# Designing a minibinder for KapB

The target is the sporulation phosphorelay system protein KapB from Brevibacillus choshinensis.

Target sequence: MWNPGDIVRVTQKTGEYITEVLENHDTKLLVKVLAVTKFPTQGDLHTSFEVDVPLFHQRPALSFQEKFMTFSNSATRYNGTIPDYKESVRVAMEREMEKMRKMSHWAQRCLVELEALHKEAFTNTK

Starting binder: QTYKESDLMTEEEQDIKSDMKSLIRFFIRNSSGELKEKLEKVYEELKQSILGKLLKKTYDKLYELVKDNPILLEAYEYYEKYFKKYFQ

In silico complex, binder last:
């Protein structure tokens, strides 16, 4: 059971935040953002890996003190020091960028192997 | 408690709000002058609201703002199917 003033870690869409509970509405909590712990995923979340779209979504983190609703049962108590908001955004963003760079490199490696397999399968070579 | 639970956004409405905020940011980046200023105001109003009924009002307002700009209208219409399902 959560009370106003409690500090909790929650998600909103693909982002994760340290928040303060403002109101308890049974199964839901109204919270406000204090810091970012995971930066939101970019792009279209409805059609994975689709890059040729009219809008490839640019998704900033929720702003400092922005309010949102979350599920009470998905919140976990946060007992650490509350980071400076701007610094938390920088750190979260840099982590997401590094994750994306690794995924890009992995995809390049996969493509090399697929091209080799395709050549092996569909080239009339002895 | 300041808010009545029945007036607050559902989880689906918050997902729609998130996508709508991204769409408005695209409009802002691709506009100037009075249009940009109006879009920035709409964005801030949407960001500050946790009330479900604002979503349809905001979406209808966006159409009126972008209908004469082909690039913005294309993006608006592309996402209409996702928002329209909610606004029946």
């Amino acid at each position: 059971m959560w009370n106003p003033g409690d500090i909790v870690r929650v998600t909103q869409k693909t982002g994760e935040y340290i928040t303060e509970v403002l109101e308890n509405h049974d199964t839901k909590l109204l919270v406000k953002v204090l810091a970012v712990t995971k930066f939101p995923t970019q792009g279209d979340l409805h059609t994975s890996f689709e890059v040729d779209v009219p809008l490839f979504h640019q998704r900033p983190a929720l702003s400092f003190q922005e309010k949102f609703m979350t599920f009470s049962n998905s919140a976990t108590r946060y007992n650490g020091t509350i980071p400076d908001y701007k610094e938390s955004v920088r750190v979260a963003m840099e982590r997401e960028m590094e994750k994306m760079r690794k995924m890009s490199h992995w995809a390049q490696r996969c493509l090399v192997e697929l091209e080799a397999l395709h050549k092996e399968a569909f080239t009339n070579t002895k | 408690q300041t808010y009545k639970e029945s007036d607050l956004m559902t989880e689906e409405e918050q997902d729609i709000k998130s996508d709508m905020k991204s769409l408005i940011r695209f409009f802002i980046r691709n506009s100037s002058g009075e249009l940009k200023e109006k879009l920035e105001k709409v964005y801030e109003e949407l960001k500050q609201s946790i009330l479900g009924k604002l979503l349809k009002k905001t979406y209808d307002k966006l159409y009126e703002l972008v209908k004469d700009n082909p690039i913005l209208l294309e993006a608006y219409e592309y996402y209409e199917k996702y928002f329209k399902k909610y606004f029946q």

All structures and outcomes here are computed predictions, not laboratory measurements.

## 1. What happens with arginine in place of Glu11, tyrosine in place of Phe26 and asparagine in place of Lys47?

In the starting binder, Glu11 touches target Phe71, Phe26 touches target Leu55, and Lys47 hydrogen-bonds to target Ser63 while resting against Glu66. The candidate scores below the start. Arg11 and Tyr26 keep their contacts, but the shorter Asn47 hardly reaches either partner, a possible cause.

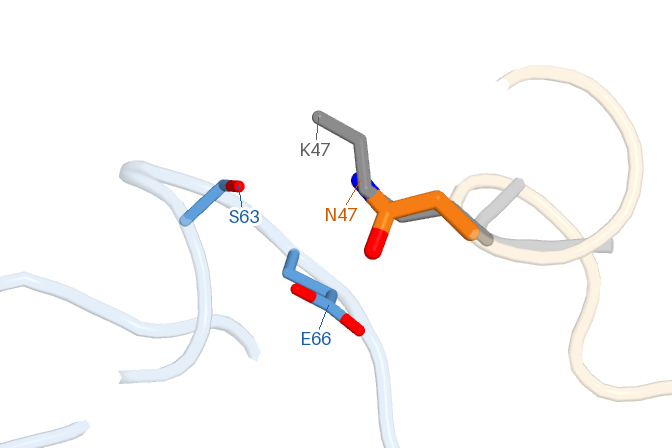
Asparagine (orange) in place of Lys47 (gray), with target Ser63 and Glu66 (blue). In every panel, a dashed line is a polar contact in that particular model; the text goes by what most predictions agree on, which may be fewer bonds.

## 2. What does valine in place of Ile50 do?

This binder loop residue lies against target Leu30 and Lys67. The modelled interaction gets stronger, making this candidate the incumbent, the design to beat. Val50 keeps both contacts and adds target Met69, while binder Glu5 gains a salt bridge to target Lys28. The smaller hydrophobic side chain may let the surfaces settle together.

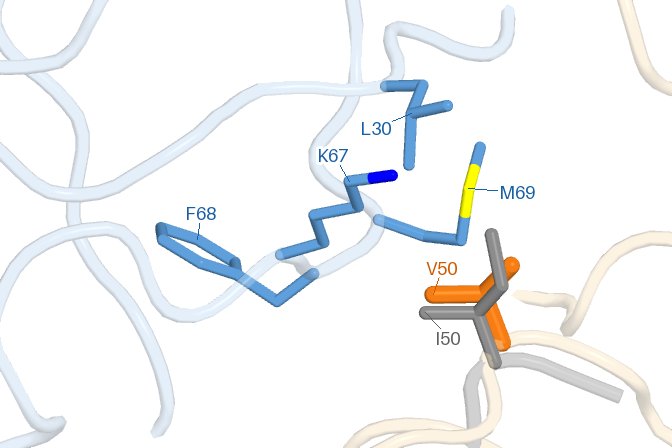
Valine in place of Ile50, with target Leu30, Lys67, Phe68 and Met69.

## 3. How does glutamate in place of Arg29 fare?

Arg29, on the binder's first helix, hydrogen-bonds to target Gln58. The mutation is predicted to diminish binding and is dropped. Glutamate only grazes Gln58, probably because it lacks arginine's reach.

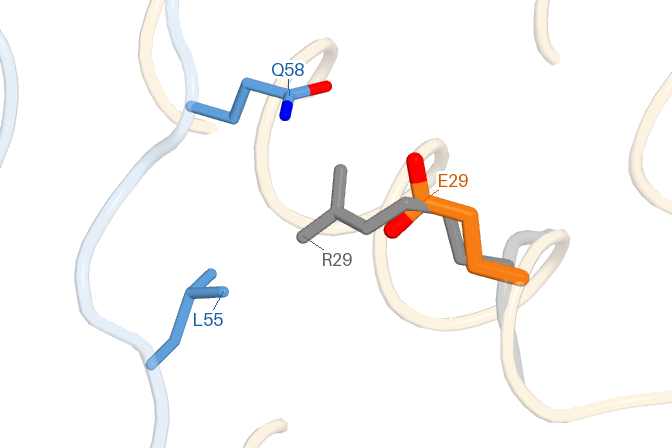
Glutamate in place of Arg29, with target Leu55 and Gln58.

## 4. What about isoleucine in place of Met9, arginine in place of Asp19 and asparagine in place of Arg25?

Met9 skims the target, Asp19 forms salt bridges with target Lys13 and Arg59, and Arg25 meets target Gln58 and Pro60. This candidate ranks far lower than the incumbent. No reliable bound arrangement emerges, so contacts cannot explain it, though arginine facing two positive charges could be repelled.

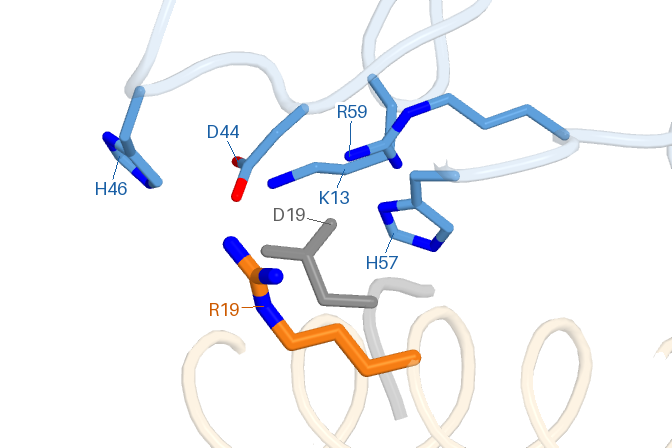
Arginine in place of Asp19, with target Lys13, His46 and Arg59.

## 5. What follows from aspartate in place of Ser22?

Ser22, on the first helix, hydrogen-bonds to target His57 and the backbone of Gln58. The candidate scores above the incumbent and replaces it. Asp22 keeps the His57 bond and takes over the salt bridge to target Arg59 from binder Asp19, suggesting that this position is better placed to meet that charge.

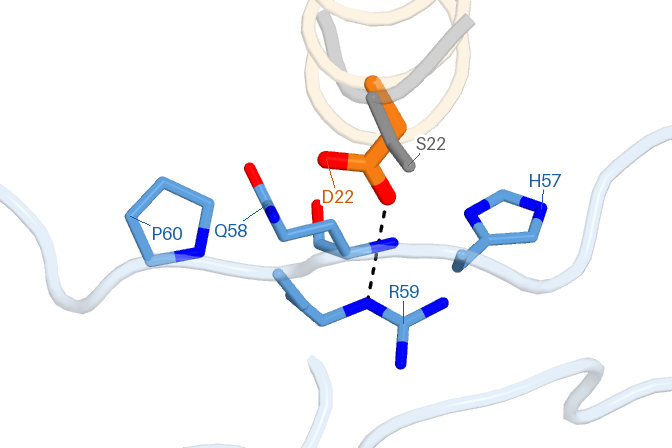
Aspartate in place of Ser22, with target His57, Gln58 and Arg59.

## 6. Does lysine in place of Glu11 matter?

Glu11 leans on target Phe71 from early in the first helix. The ranking is about level, so the incumbent stays. Lysine touches the same ring, probably through its hydrocarbon stem, whatever the charge at its tip.

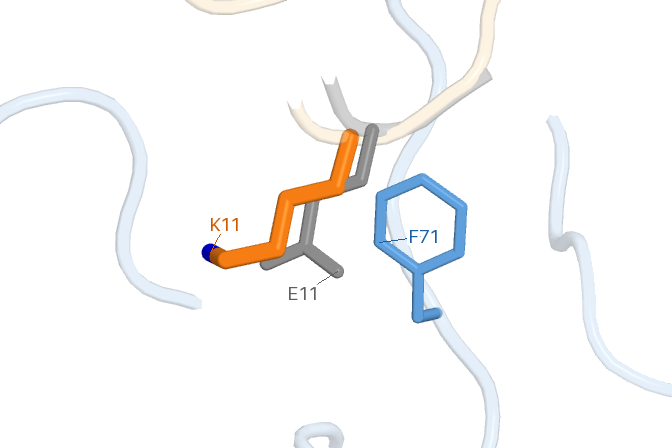
Lysine in place of Glu11, with target Phe71.

## 7. How does leucine in place of Met9 compare?

From the binder's opening loop, Met9 only brushes target Lys28, Met69 and Phe71. Predicted binding is essentially unchanged, and methionine remains. Leucine settles against target Met69, apparently too small a gain to matter alone.

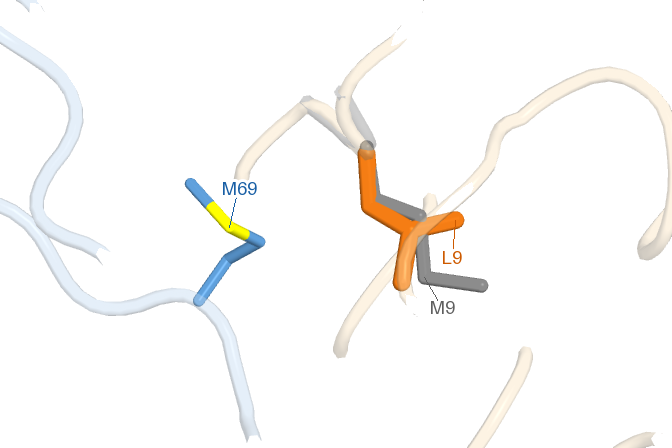
Leucine in place of Met9, with target Met69.

## 8. What comes of glutamate in place of both Asp22 and Arg29, with methionine in place of Leu23?

Asp22 engages target His57 and Arg59, Arg29 bonds to target Gln58, and Leu23 touches target Leu55. The modelled interaction gets much weaker. Glu22 keeps its charge but loses the Arg59 salt bridge, and the other two hold no lasting contact. These losses may add up.

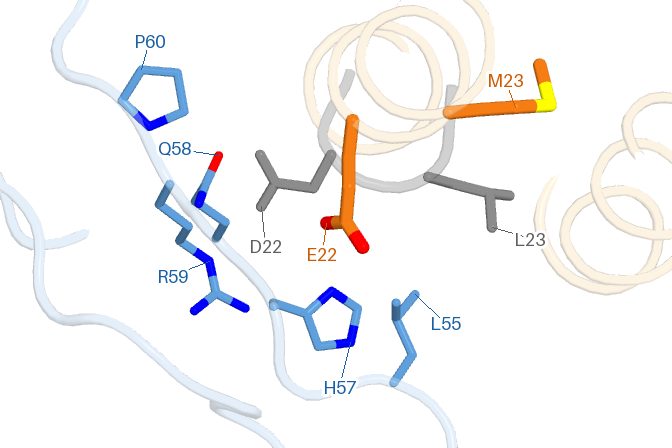
Glutamate in place of Asp22 and methionine in place of Leu23, with target Leu55, His57 and Arg59.

## 9. What about tryptophan in place of Asp15, lysine in place of Arg25 and valine in place of Tyr78?

Asp15 pairs with target Lys13, while Arg25 and Tyr78 rest on target Pro60 and Pro54 respectively. The candidate scores far below the incumbent. Trp15 cannot form the salt bridge and Lys25 lets go of the target, although Val78 still reaches its proline. No single mutation can be blamed.

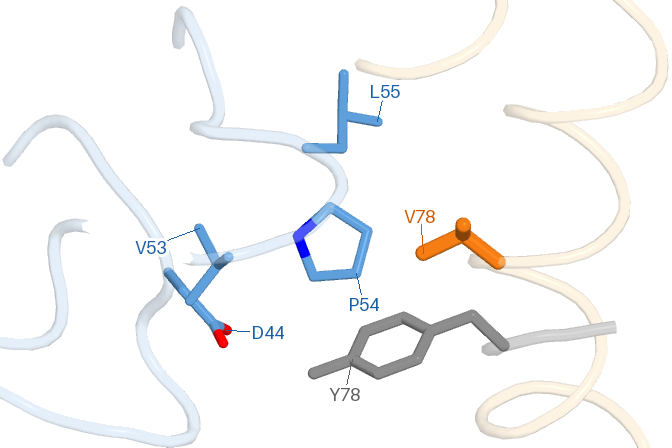
Valine in place of Tyr78, with target Val53, Pro54 and Leu55.

## 10. How do threonine in place of Gln14, leucine in place of Asp19 and histidine in place of Tyr82 fare?

Gln14 bonds to the backbone of target Met69, Asp19 pairs with target Lys13, and Tyr82 touches target His46. This is expected to be a much weaker binder. All three replacements make only glancing contact, so the cost may come from loosening several points at once.

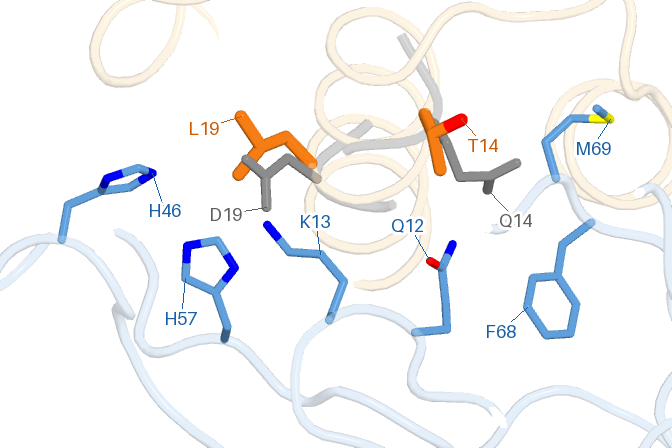
Leucine in place of Asp19 and threonine in place of Gln14, with target Lys13, His57 and Met69.

## 11. What does valine in place of Leu23 change?

Leu23, on the first helix, meets target Leu55. The candidate roughly ties the incumbent and is not kept. Valine preserves the contact, so a smaller branched side chain seems sufficient.

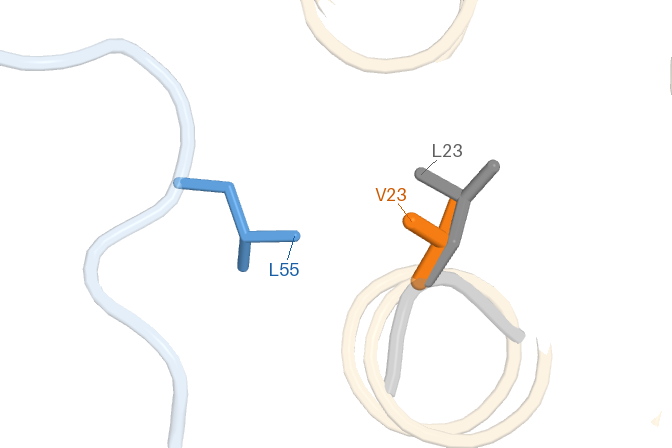
Valine in place of Leu23, with target Leu55.

## 12. What happens with leucine in place of Met9 and tyrosine in place of both Arg25 and Phe26?

Met9 hardly reaches the target, Arg25 rests on target Pro60, and Phe26 on target Leu55. The combination is predicted to boost binding and becomes the incumbent.

Tyr25 lies against target Gln58 and Pro60 and hydrogen-bonds to Gln58, a plausible fit for a flat ring with a polar tip. Leu9 touches target Met69 and bonds through its backbone to target Lys28, while Tyr26 stays on Leu55. Leucine alone made little difference earlier, which points toward the tyrosines or a joint effect, but neither tyrosine is isolated.

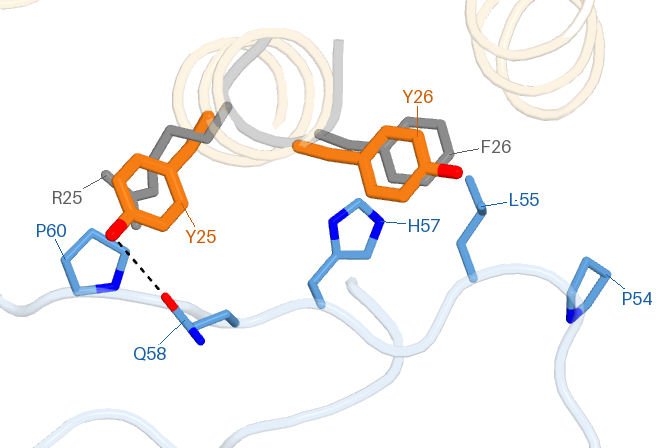
Tyrosine in place of Arg25 and Phe26, with target Leu55, Gln58 and Pro60.

## 13. Does alanine in place of Glu5 matter?

In the opening loop, Glu5 touches target His25 and holds target Lys28 by a salt bridge and a backbone hydrogen bond. Predicted binding holds steady, and Glu5 stays. Alanine keeps the His25 contact and backbone bond, suggesting that the salt bridge is dispensable.

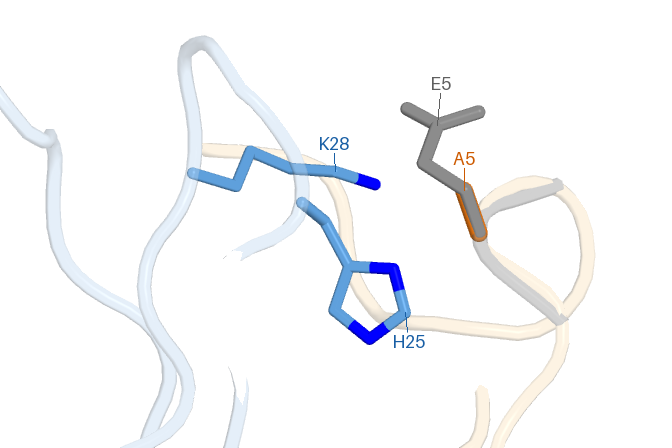
Alanine in place of Glu5, with target His25 and Lys28.

## 14. How does threonine in place of Asp19 compare?

Asp19 now pairs with target Lys13, touches Leu45 and hydrogen-bonds to His46. The two designs rank about equally, leaving the incumbent in place. Threonine merely brushes Lys13, so those contacts may add little, or a new bond from binder Ser18 to target Gln12 may compensate.

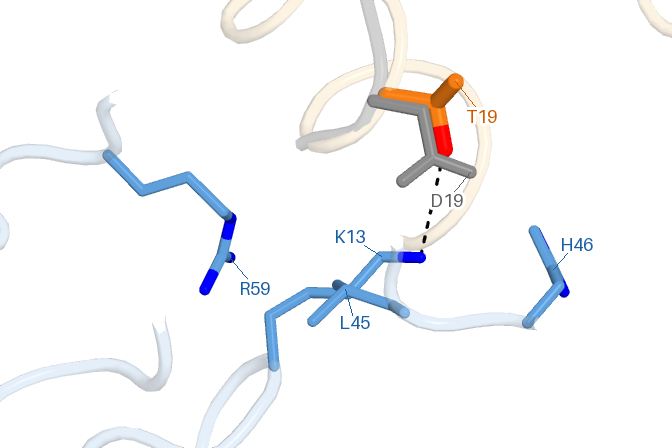
Threonine in place of Asp19, with target Lys13, Leu45 and His46.

## 15. What about serine in place of Glu11, threonine in place of Tyr43 and glycine in place of Tyr79?

Glu11 touches target Phe71 and Tyr43 grazes target Pro60. Tyr79, on the fourth helix, contacts target Leu45, His46, Leu55 and His57, hydrogen-bonding to the last. The candidate ranks far lower. Ser11 keeps its contact, Thr43 has no lasting one, and Gly79 loses nearly everything. Removing that ring is the likeliest cause, though it is not tested alone.

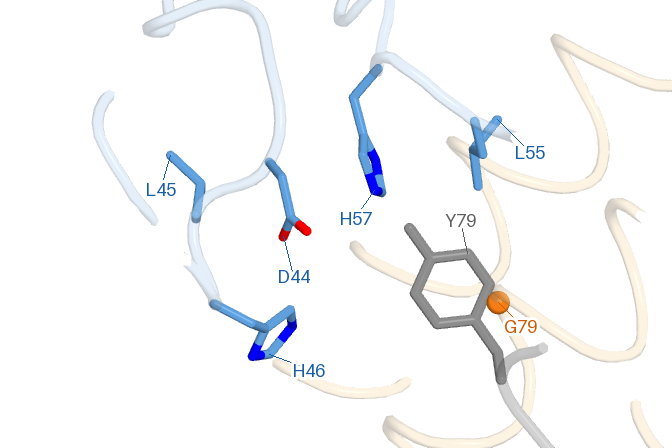
Glycine in place of Tyr79, with target Leu45, His46, Leu55 and His57.

## 16. What comes of leucine in place of Tyr3, tyrosine in place of Glu11 and arginine in place of Tyr26?

The old side chains touch target Leu30, Phe71 and Leu55 respectively. The modelled interaction becomes far weaker. Tyr11 and Arg26 add hydrogen bonds, but Leu3 loses Leu30, and the binder's first two residues lose bonds to target Glu23 and Asn24. A loosened opening loop, or a charge beside hydrophobic Leu55, may outweigh the gains.

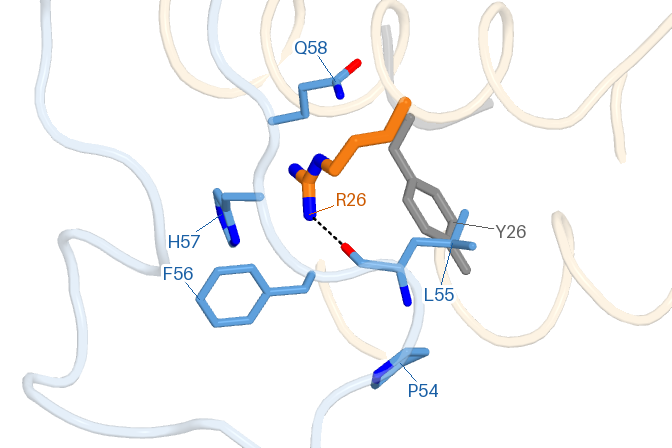
Arginine in place of Tyr26, with target Leu55 and His57.

## 17. What does lysine in place of Glu11 do in this incumbent?

Glu11 still rests on target Phe71. The candidate scores about the same and is set aside. Lysine keeps the contact, again suggesting indifference to charge here.

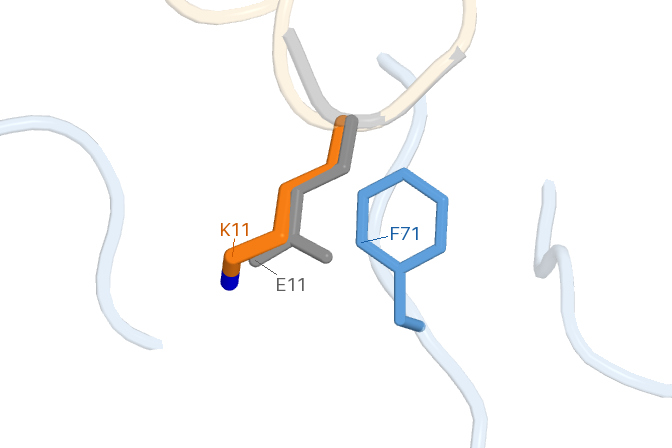
Lysine in place of Glu11, with target Phe71.

## 18. How does proline in place of Asp19 fare?

Asp19 reaches target Lys13, Leu45 and His46 from within the first helix. The mutation is predicted to diminish binding sharply. Proline keeps only the Leu45 contact. Since threonine gives up the same polar bonds without penalty, the likelier problem is proline distorting the helix.

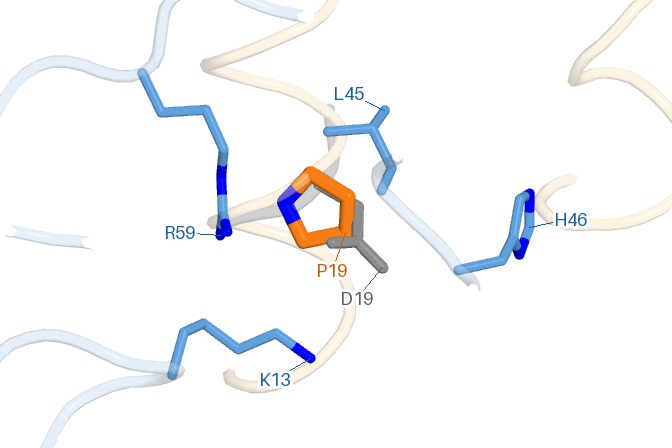
Proline in place of Asp19, with target Lys13, Leu45 and His46.

## What does KapB want from a binder?

The best design is candidate 12, which ranks far higher than the start and carries Leu9, Asp22, Tyr25, Tyr26 and Val50.

Final binder: QTYKESDLLTEEEQDIKSDMKDLIYYFIRNSSGELKEKLEKVYEELKQSVLGKLLKKTYDKLYELVKDNPILLEAYEYYEKYFKKYFQ

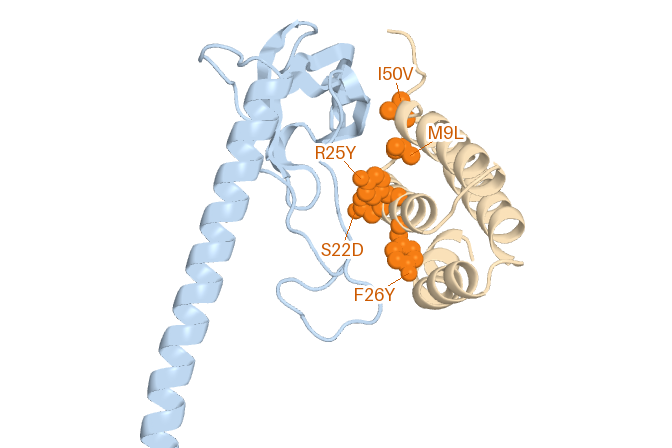
The final complex, with the target pale blue, the binder pale orange and the changed side chains as orange spheres.

The predictions favor a compact hydrophobic residue at binder position 50, beside target Leu30 and Met69, and aspartate at 22, facing target Arg59. They also prefer arginine to glutamate at 29, for reaching target Gln58. Single mutations support all three.

Combined mutations point, less certainly, to aromatic residues at binder positions 25, 26 and 79, covering the target's loop from Leu55 to Pro60, and to Tyr3 in an opening loop held against target Glu23 and Leu30.

The binder tolerates alanine at 5, lysine at 11, threonine at 19 and valine at 23. The predictions argue against proline at 19 and, more tentatively, against arginine there, the longer glutamate at 22 and glycine at 79.